# A helical minibinder against a YXWGXW repeat protein

The target is a YXWGXW repeat-containing protein from Acidobacteriaceae, possibly just one domain of it. Its site combines a largely hydrophobic N-terminal helix with tryptophan-bearing strands and proline-rich loops, bordered by lysines and arginines.

Target sequence: MKKKWILTLAAAALLSTSAAFAQMVVRVAPPPPVVERRPIAPGPRYIWVDGYHRWVGQRYVWVPGRWTLPPRPGVMWVPGHWDARPGGWVWIPGHWR

Starting binder, the initial working design: SEEEAEELKSKIRIVIAVAQILRAAFGDREDIEFLDEIIELLREARNEPDLRNAEDSFTEIKKYLEAYIEYLEEEEEAEEQ

Folding the sequences together gives this model.
């Protein structure tokens, strides 16, 4: 059985769970990122993903960084950030590149 | 609302099933531990009592899984050429 069609179905299934495209704009500016001390990695293939501030409706809370297995060899984590937009701030999630 | 929470849990279950299917289909890969991590994170998100935190976690976890699927697609295309 060819694995390519399994991947196509998997991608379609993930897309079917997507929320509406509307982006939440937060009117309060985020605080500066917290400088974190990394715990010992669980294994040699793990990459550190920095923490970030999450908006919880009334305030920002810090989501701690963590060790994460990259999805493929040779990729780097591009950290997420809060982006200034008309009317406020929008979270741009991190990604692998 | 309880309806929104149940809808989110249903979506999380779908993505867990997707990860489990991929784990079975690609179980010989060196990086398969990634899918075990994804499944555990999804279970944690499903159990998260704060709906907003659960939705945020689910969205982030999906991005990790989407990147892995994209990588697998690229490898399958290269092998067929």
């Amino acid at each position: 059985m060819k694995k390519k069609w399994i991947l196509t179905l998997a991608a379609a299934a993930l897309l079917s769970t997507s929320a509406a495209f509307a982006q939440m704009v937060v009117r309060v500016a985020p605080p500066p990122p917290v400088v974190e001390r990394r715990p010992i990695a669980p294994g040699p293939r793990y990459i550190w993903v920095d923490g970030y501030h999450r908006w919880v409706g009334q305030r920002y809370v810090w989501v701690p960084g963590r060790w994460t297995l990259p999805p493929r060899p040779g990729v780097m984590w591009v950290p997420g950030h809060w982006d200034a937009r008309p009317g406020g701030w929008v979270w741009i999630p991190g990604h692998w590149r | 609302s309880e309806e929104e929470a149940e809808e989110l849990k249903s979506k999380i279950r779908i993505v867990i099933a997707v990860a489990q299917i991929l784990r079975a289909a690609f179980g010989d890969r060196e990086d398969i531990e990634f899918l075990d991590e994804i499944i555990e994170l999804l279970r944690e998100a499903r159990n998260e009592p704060d709906l907003r935190n659960a939705e945020d976690s689910f969205t982030e976890i999906k991005k990790y899984l989407e990147a892995y699927i994209e990588y697998l697609e690229e490898e399958e295309e290269a092998e067929e050429q």

None of these binders has been made or tested; all structures and binding effects are predictions.

## Along the target's helix and nearby loop

The first design combines A67E and L72M, where the binder's alanine rests on target Pro71 and its leucine on target Leu7. As modeled, the pair appears to impair binding. No reliable pose emerges; a charge against proline is one plausible cost.

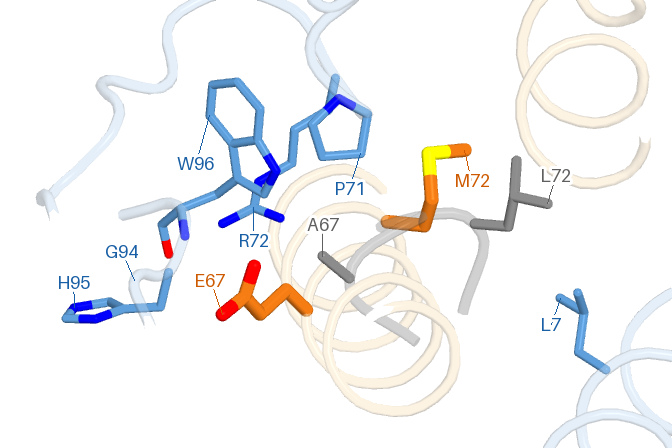
L72M and A67E overlaid on the earlier pose near target Leu7 and Pro71, with old side chains gray, new ones orange and target residues blue. Here and below, any dashes link polar atoms that lie close in one sampled model; only those that persist from model to model count as bonds in the text.

Next come K11V, V15A, E33Q and E73K. The original residues meet, respectively, target Thr17, Leu14 and Thr17, Arg45 (through a salt bridge), and Leu7. In silico, this looks like a downgrade. The pose is uncertain, and no single mutation can be blamed.

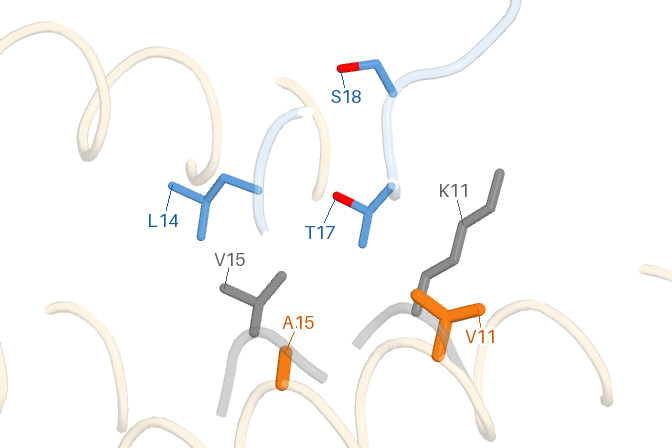
V15A and K11V overlaid on the earlier pose near target Leu14 and Thr17.

L22N replaces a leucine against target Ala10, and K62R a lysine hydrogen-bonded to target Thr17. The change is predicted to hurt binding. Placement is again unreliable, perhaps because asparagine suits that nonpolar patch poorly.

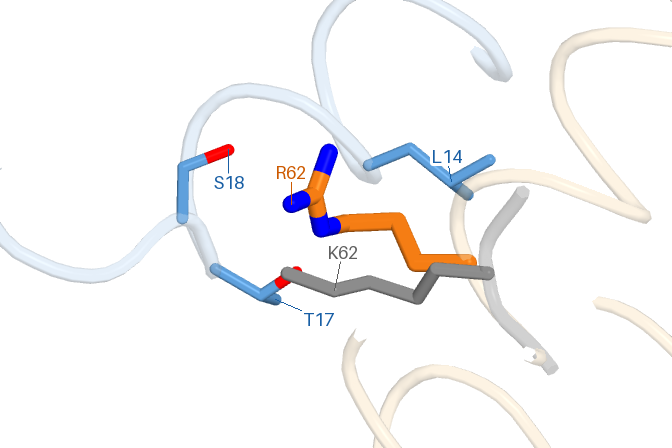
K62R overlaid on the earlier pose near target Thr17 and Ser18.

## The aromatic and proline-rich surface

E55R alters a glutamate with no steady contact, and K63Q a lysine lying on target Pro93. Modeled together, they appear to enhance binding greatly, and this becomes the working design. Binder Arg55 lies on target Phe21, while Gln63 grazes target Gly94 and His95. Arginine suits aromatic faces, though either mutation could be responsible.

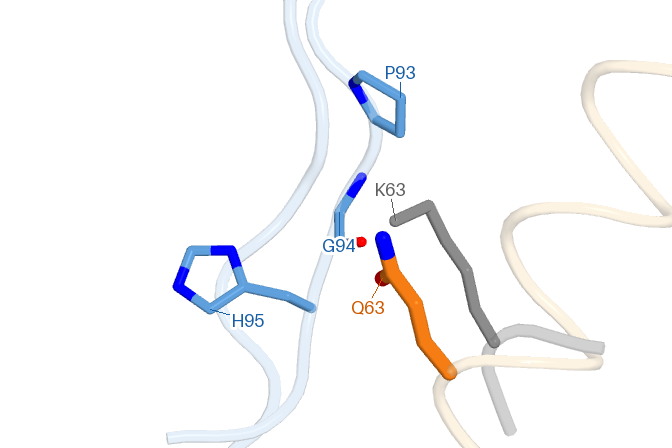
K63Q beside target Pro93, Gly94 and His95.

R55L replaces that arginine on target Phe21, while Y71F alters a tyrosine against target Arg72 and Pro73. Computationally this is a wash, and the working design stays. Both replacements keep their contacts, suggesting that packing matters more than the charge or hydroxyl.

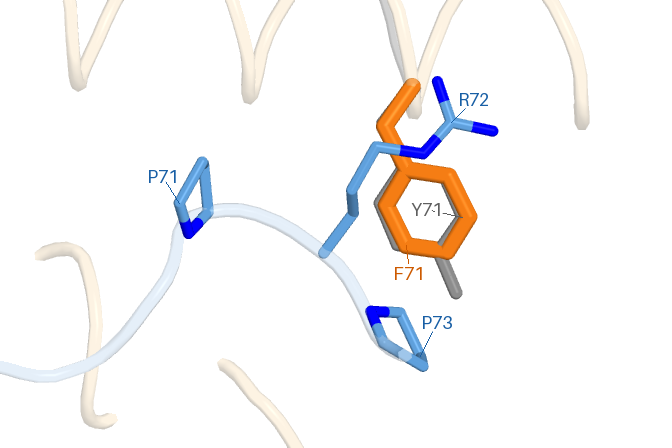
Y71F beside target Arg72 and Pro73.

The next design carries E33D, L41A, Y68R and Y71L. The binder's glutamate brushes target Arg45, Tyr46 and Leu69, its leucine meets target Arg66, and its tyrosines cover target Pro71 to Pro73. The set is predicted to hurt binding. Binder Arg68 and Leu71 keep the packing, and Arg68 adds a hydrogen bond to target Pro71's backbone, but Asp33 and Ala41 disengage. Losing two aromatic rings may contribute.

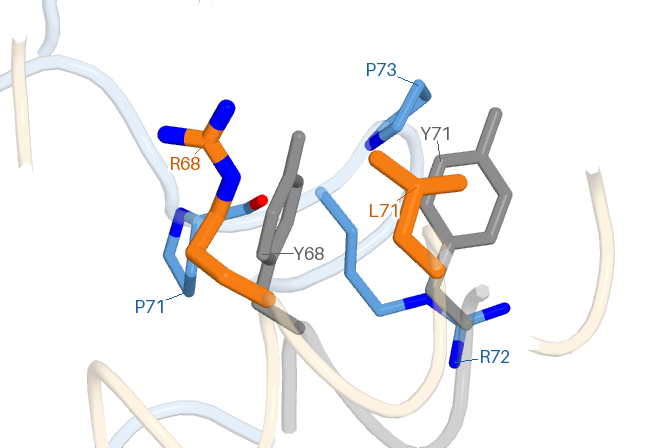
Y71L and Y68R beside target Pro71, Arg72 and Pro73.

E33D, at the glutamate skimming target Arg45, is now paired with Y64K, at a tyrosine against target Trp77 and Trp96. In the model, binding appears greatly enhanced, and both mutations enter the working design. Binder Asp33 forms a salt bridge with target Arg45. Binder Lys64 packs against target Pro71 and Trp96 and hydrogen-bonds to Thr68 and the Leu69 backbone. Lysine plausibly fits because its hydrocarbon stem covers rings while its amine reaches oxygens.

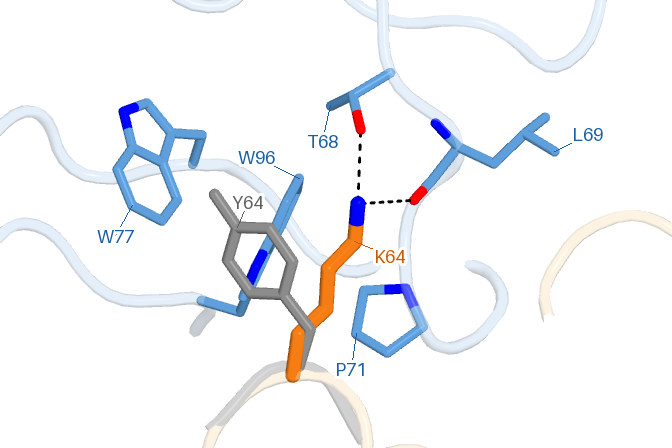
Y64K among target Thr68, Leu69, Pro71, Trp77 and Trp96.

## Around target Arg45, Leu69 and Thr17

I14A shortens an isoleucine on target Thr17, and D33W replaces the aspartate paired with target Arg45. In silico, this looks like a major downgrade. No dependable pose remains; lost packing or tryptophan's bulk could be the cause.

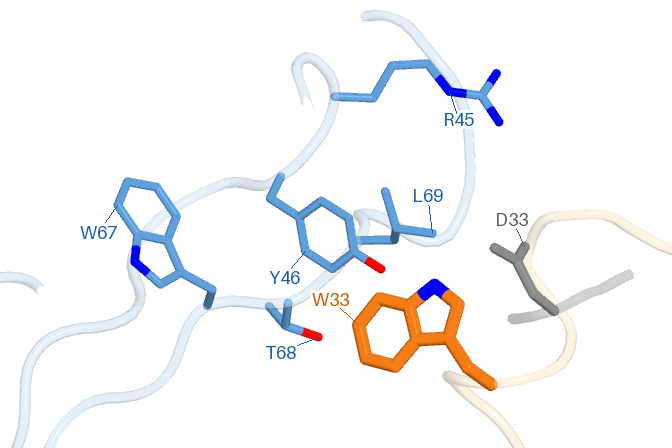
D33W near target Arg45 and Leu69.

K11Y, A25V, F34V and D56N follow. The binder's lysine touches target Thr17, its alanine target Ile6, and its phenylalanine target Leu69 to Pro71; its aspartate has no steady partner. The change is predicted to help binding and joins the working design. Binder Tyr11 keeps target Thr17, Val25 adds target Lys3, Val34 retains only target Leu69, and Asn56 reaches target Trp91 and Pro93. The added packing may outweigh what is lost.

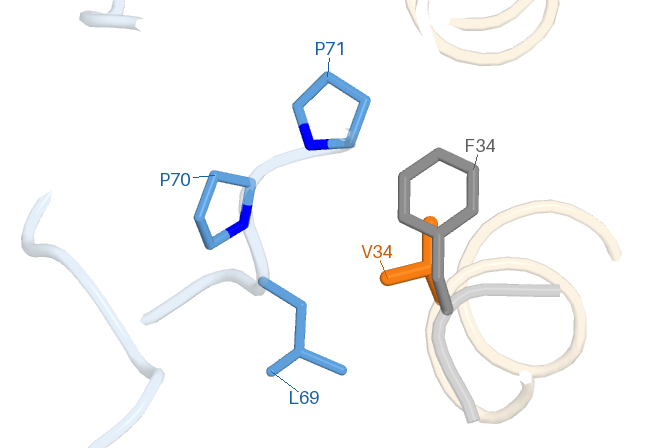
F34V beside target Leu69, Pro70 and Pro71.

E7N changes a glutamate without steady contact, and D33K reverses the charge that pairs with target Arg45. Modeled binding appears unaffected, so neither is kept. Binder Asn7 stays unengaged and Lys33 only grazes target Leu69, suggesting the salt bridge is dispensable.

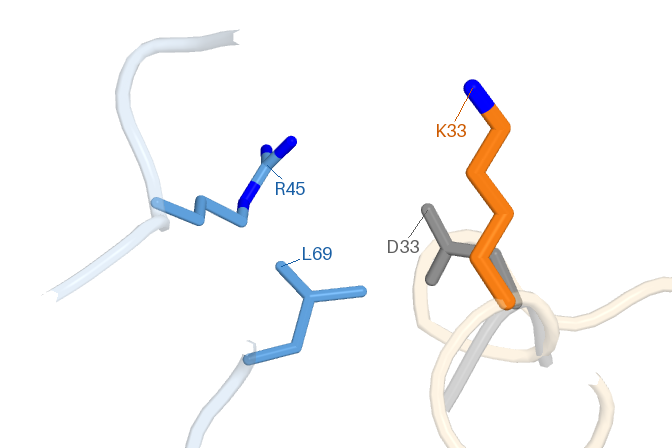
D33K near target Arg45 and Leu69.

## The binder's third helix and its neighbors

R52D replaces an arginine on target Met24, and E76Q a glutamate against target Lys3 and Leu7. The calculation shows a wash, leaving the working design unchanged. Binder Asp52 still meets target Met24, and Gln76 lies against target Lys3 and Lys4. Neither original charge seems essential.

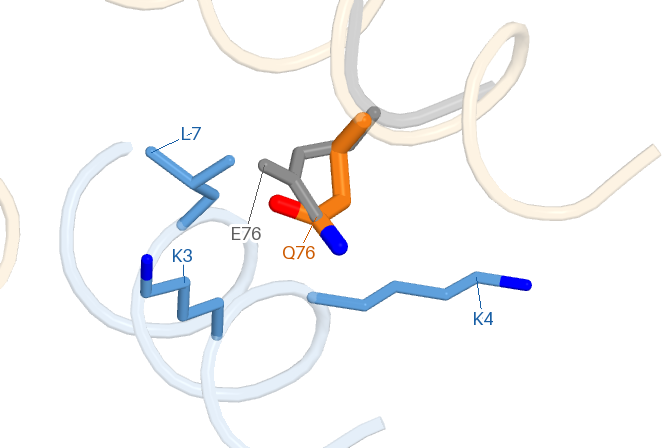
E76Q beside target Lys3, Lys4 and Leu7.

Another design combines F26G, N53S, E60G and Y71K. The original residues engage, respectively, target Lys3 and Leu7; Arg54 and Trp55; Trp77, Pro93 and Gly94; and Arg72 and Pro73. The change is predicted to hurt binding severely. The pose shifts, binder Gly26 and Lys71 lose contact, Ser53 loses a hydrogen bond, and Gly60 merely brushes a different patch. The glycines probably both remove packing and weaken their helices.

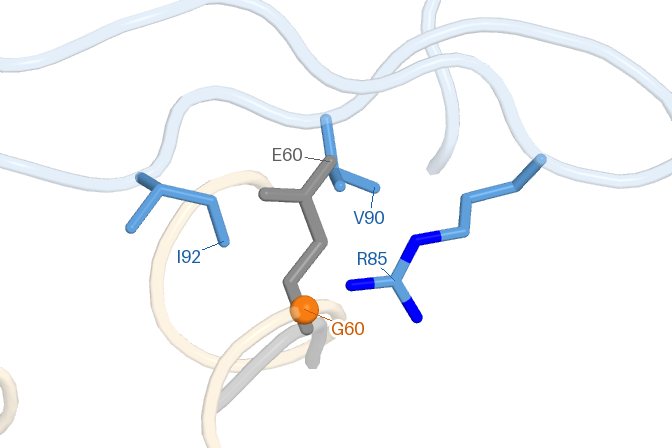
E60G near target Arg85, Val90 and Ile92, with the old binder overlaid on the new pose.

E48W replaces a loop glutamate salt-bridged to target Arg54, and A67I enlarges the alanine on target Pro71. As modeled, they appear to impair binding greatly. Binder Trp48 only packs against target Arg54, while Ile67 adds target Arg72 and Trp96. Contacts elsewhere with target Thr17, Arg45 and Pro93 disappear, so the extra bulk may disturb the fit.

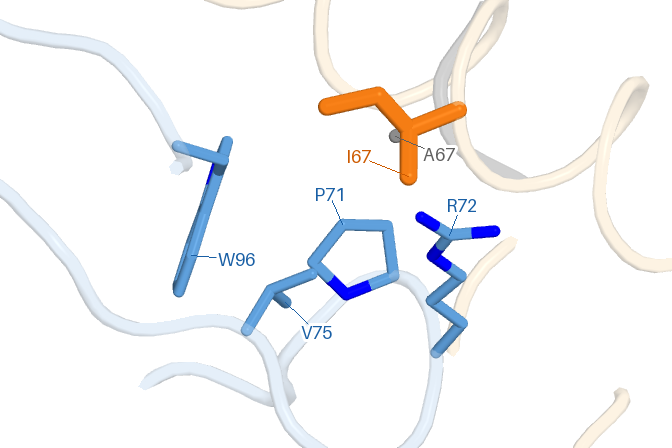
A67I beside target Pro71, Arg72 and Trp96.

I69E alters an isoleucine on target Ala10, alongside E76Q at the glutamate against target Lys3 and Leu7. In silico, this is a steep downgrade, with no trustworthy pose. Since E76Q was tolerated earlier, the likelier cause is a charge placed against the target's hydrophobic helix.

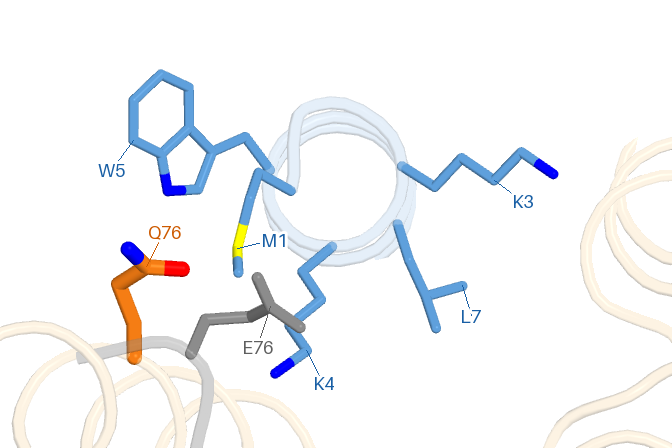
E76Q near target Lys3, Lys4 and Leu7.

R55A trims the arginine on target Phe21, and E70H replaces a glutamate grazing target Arg72. The pair is predicted to hurt binding badly, and the pose becomes uncertain. Unlike leucine, alanine may be too short to cover the target's ring, though the histidine could also matter.

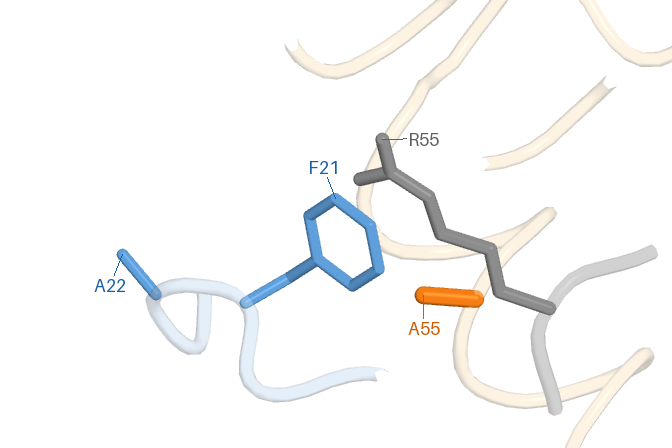
R55A near target Phe21 and Ala22.

Y11N replaces the tyrosine on target Thr17, and E66L a glutamate on target Leu14. Modeled binding appears unaffected, and the working design stands. Binder Asn11 keeps target Thr17, while Leu66 meets target Ala11. A few contacts are lost elsewhere, but the binder's ring seems unnecessary here.

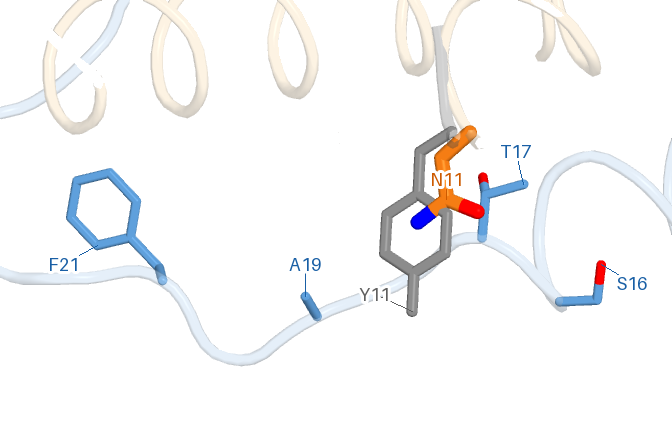
Y11N near target Thr17 and Phe21.

R55E and A67D put acids in place of the arginine on target Phe21 and the alanine on target Pro71. Computationally, this looks like a large downgrade. Both contacts persist, but the binder's Phe58, Thr59 and Glu60 lose packing. Carboxylates probably suit these nonpolar rings poorly.

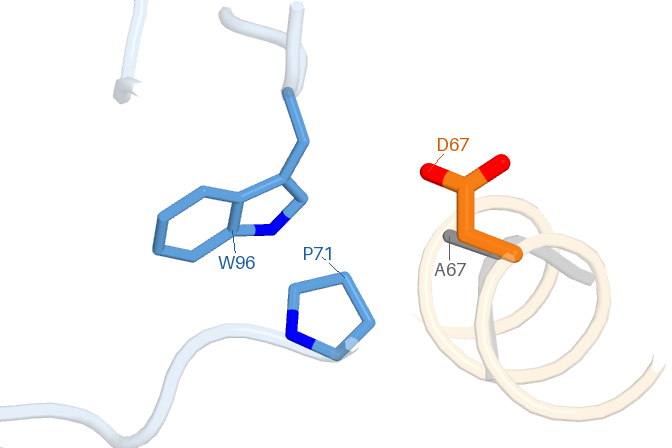
A67D beside target Pro71 and Trp96.

## The assembled interface

The best design carries E55R, K63Q, E33D, Y64K, K11Y, A25V, F34V and D56N. It has a confidently modeled interface and is predicted to bind far better than the start.

Final sequence: SEEEAEELKSYIRIVIAVAQILRAVFGDREDIDVLDEIIELLREARNEPDLRNARNSFTEIKQKLEAYIEYLEEEEEAEEQ

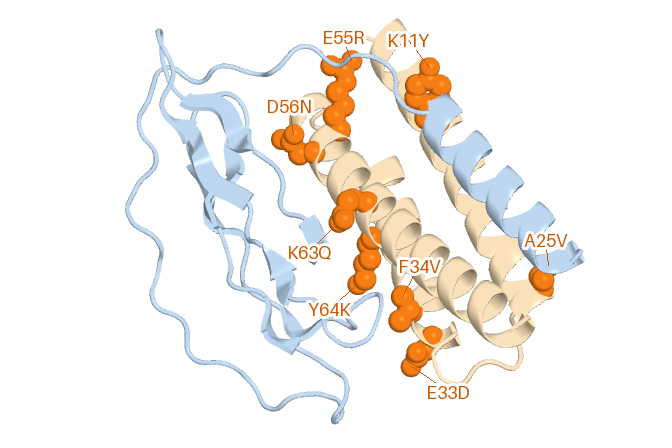
The final complex, with the target pale blue, the binder pale orange and mutated side chains as orange spheres.

The predictions favor a binder that covers two surfaces, although combined mutations leave individual contributions uncertain. Against the target's helix, from Leu7 to Thr17, they favor hydrophobic side chains at binder Ile14, Val15, Val18, Leu22, Phe26, Leu65, Ile69 and Leu72, with Lys62 supplying hydrogen bonds.

On the strands and loops, they favor binder Lys64 reaching target Thr68 and Leu69, Glu60 and Gln63 bonding to the target's backbone, a small Ala67 against target Pro71, and aromatic residues at binder positions 68 and 71. Binder position 55 accepts arginine or leucine over target Phe21. Peripheral acids pair with the target's lysines and arginines, but the charges at binder positions 33, 52 and 76 appear negotiable.

The changes to avoid, by these predictions, are acids at binder positions 55, 67 and 69, extra bulk at 67, and glycine or alanine in place of side chains that pack against the target.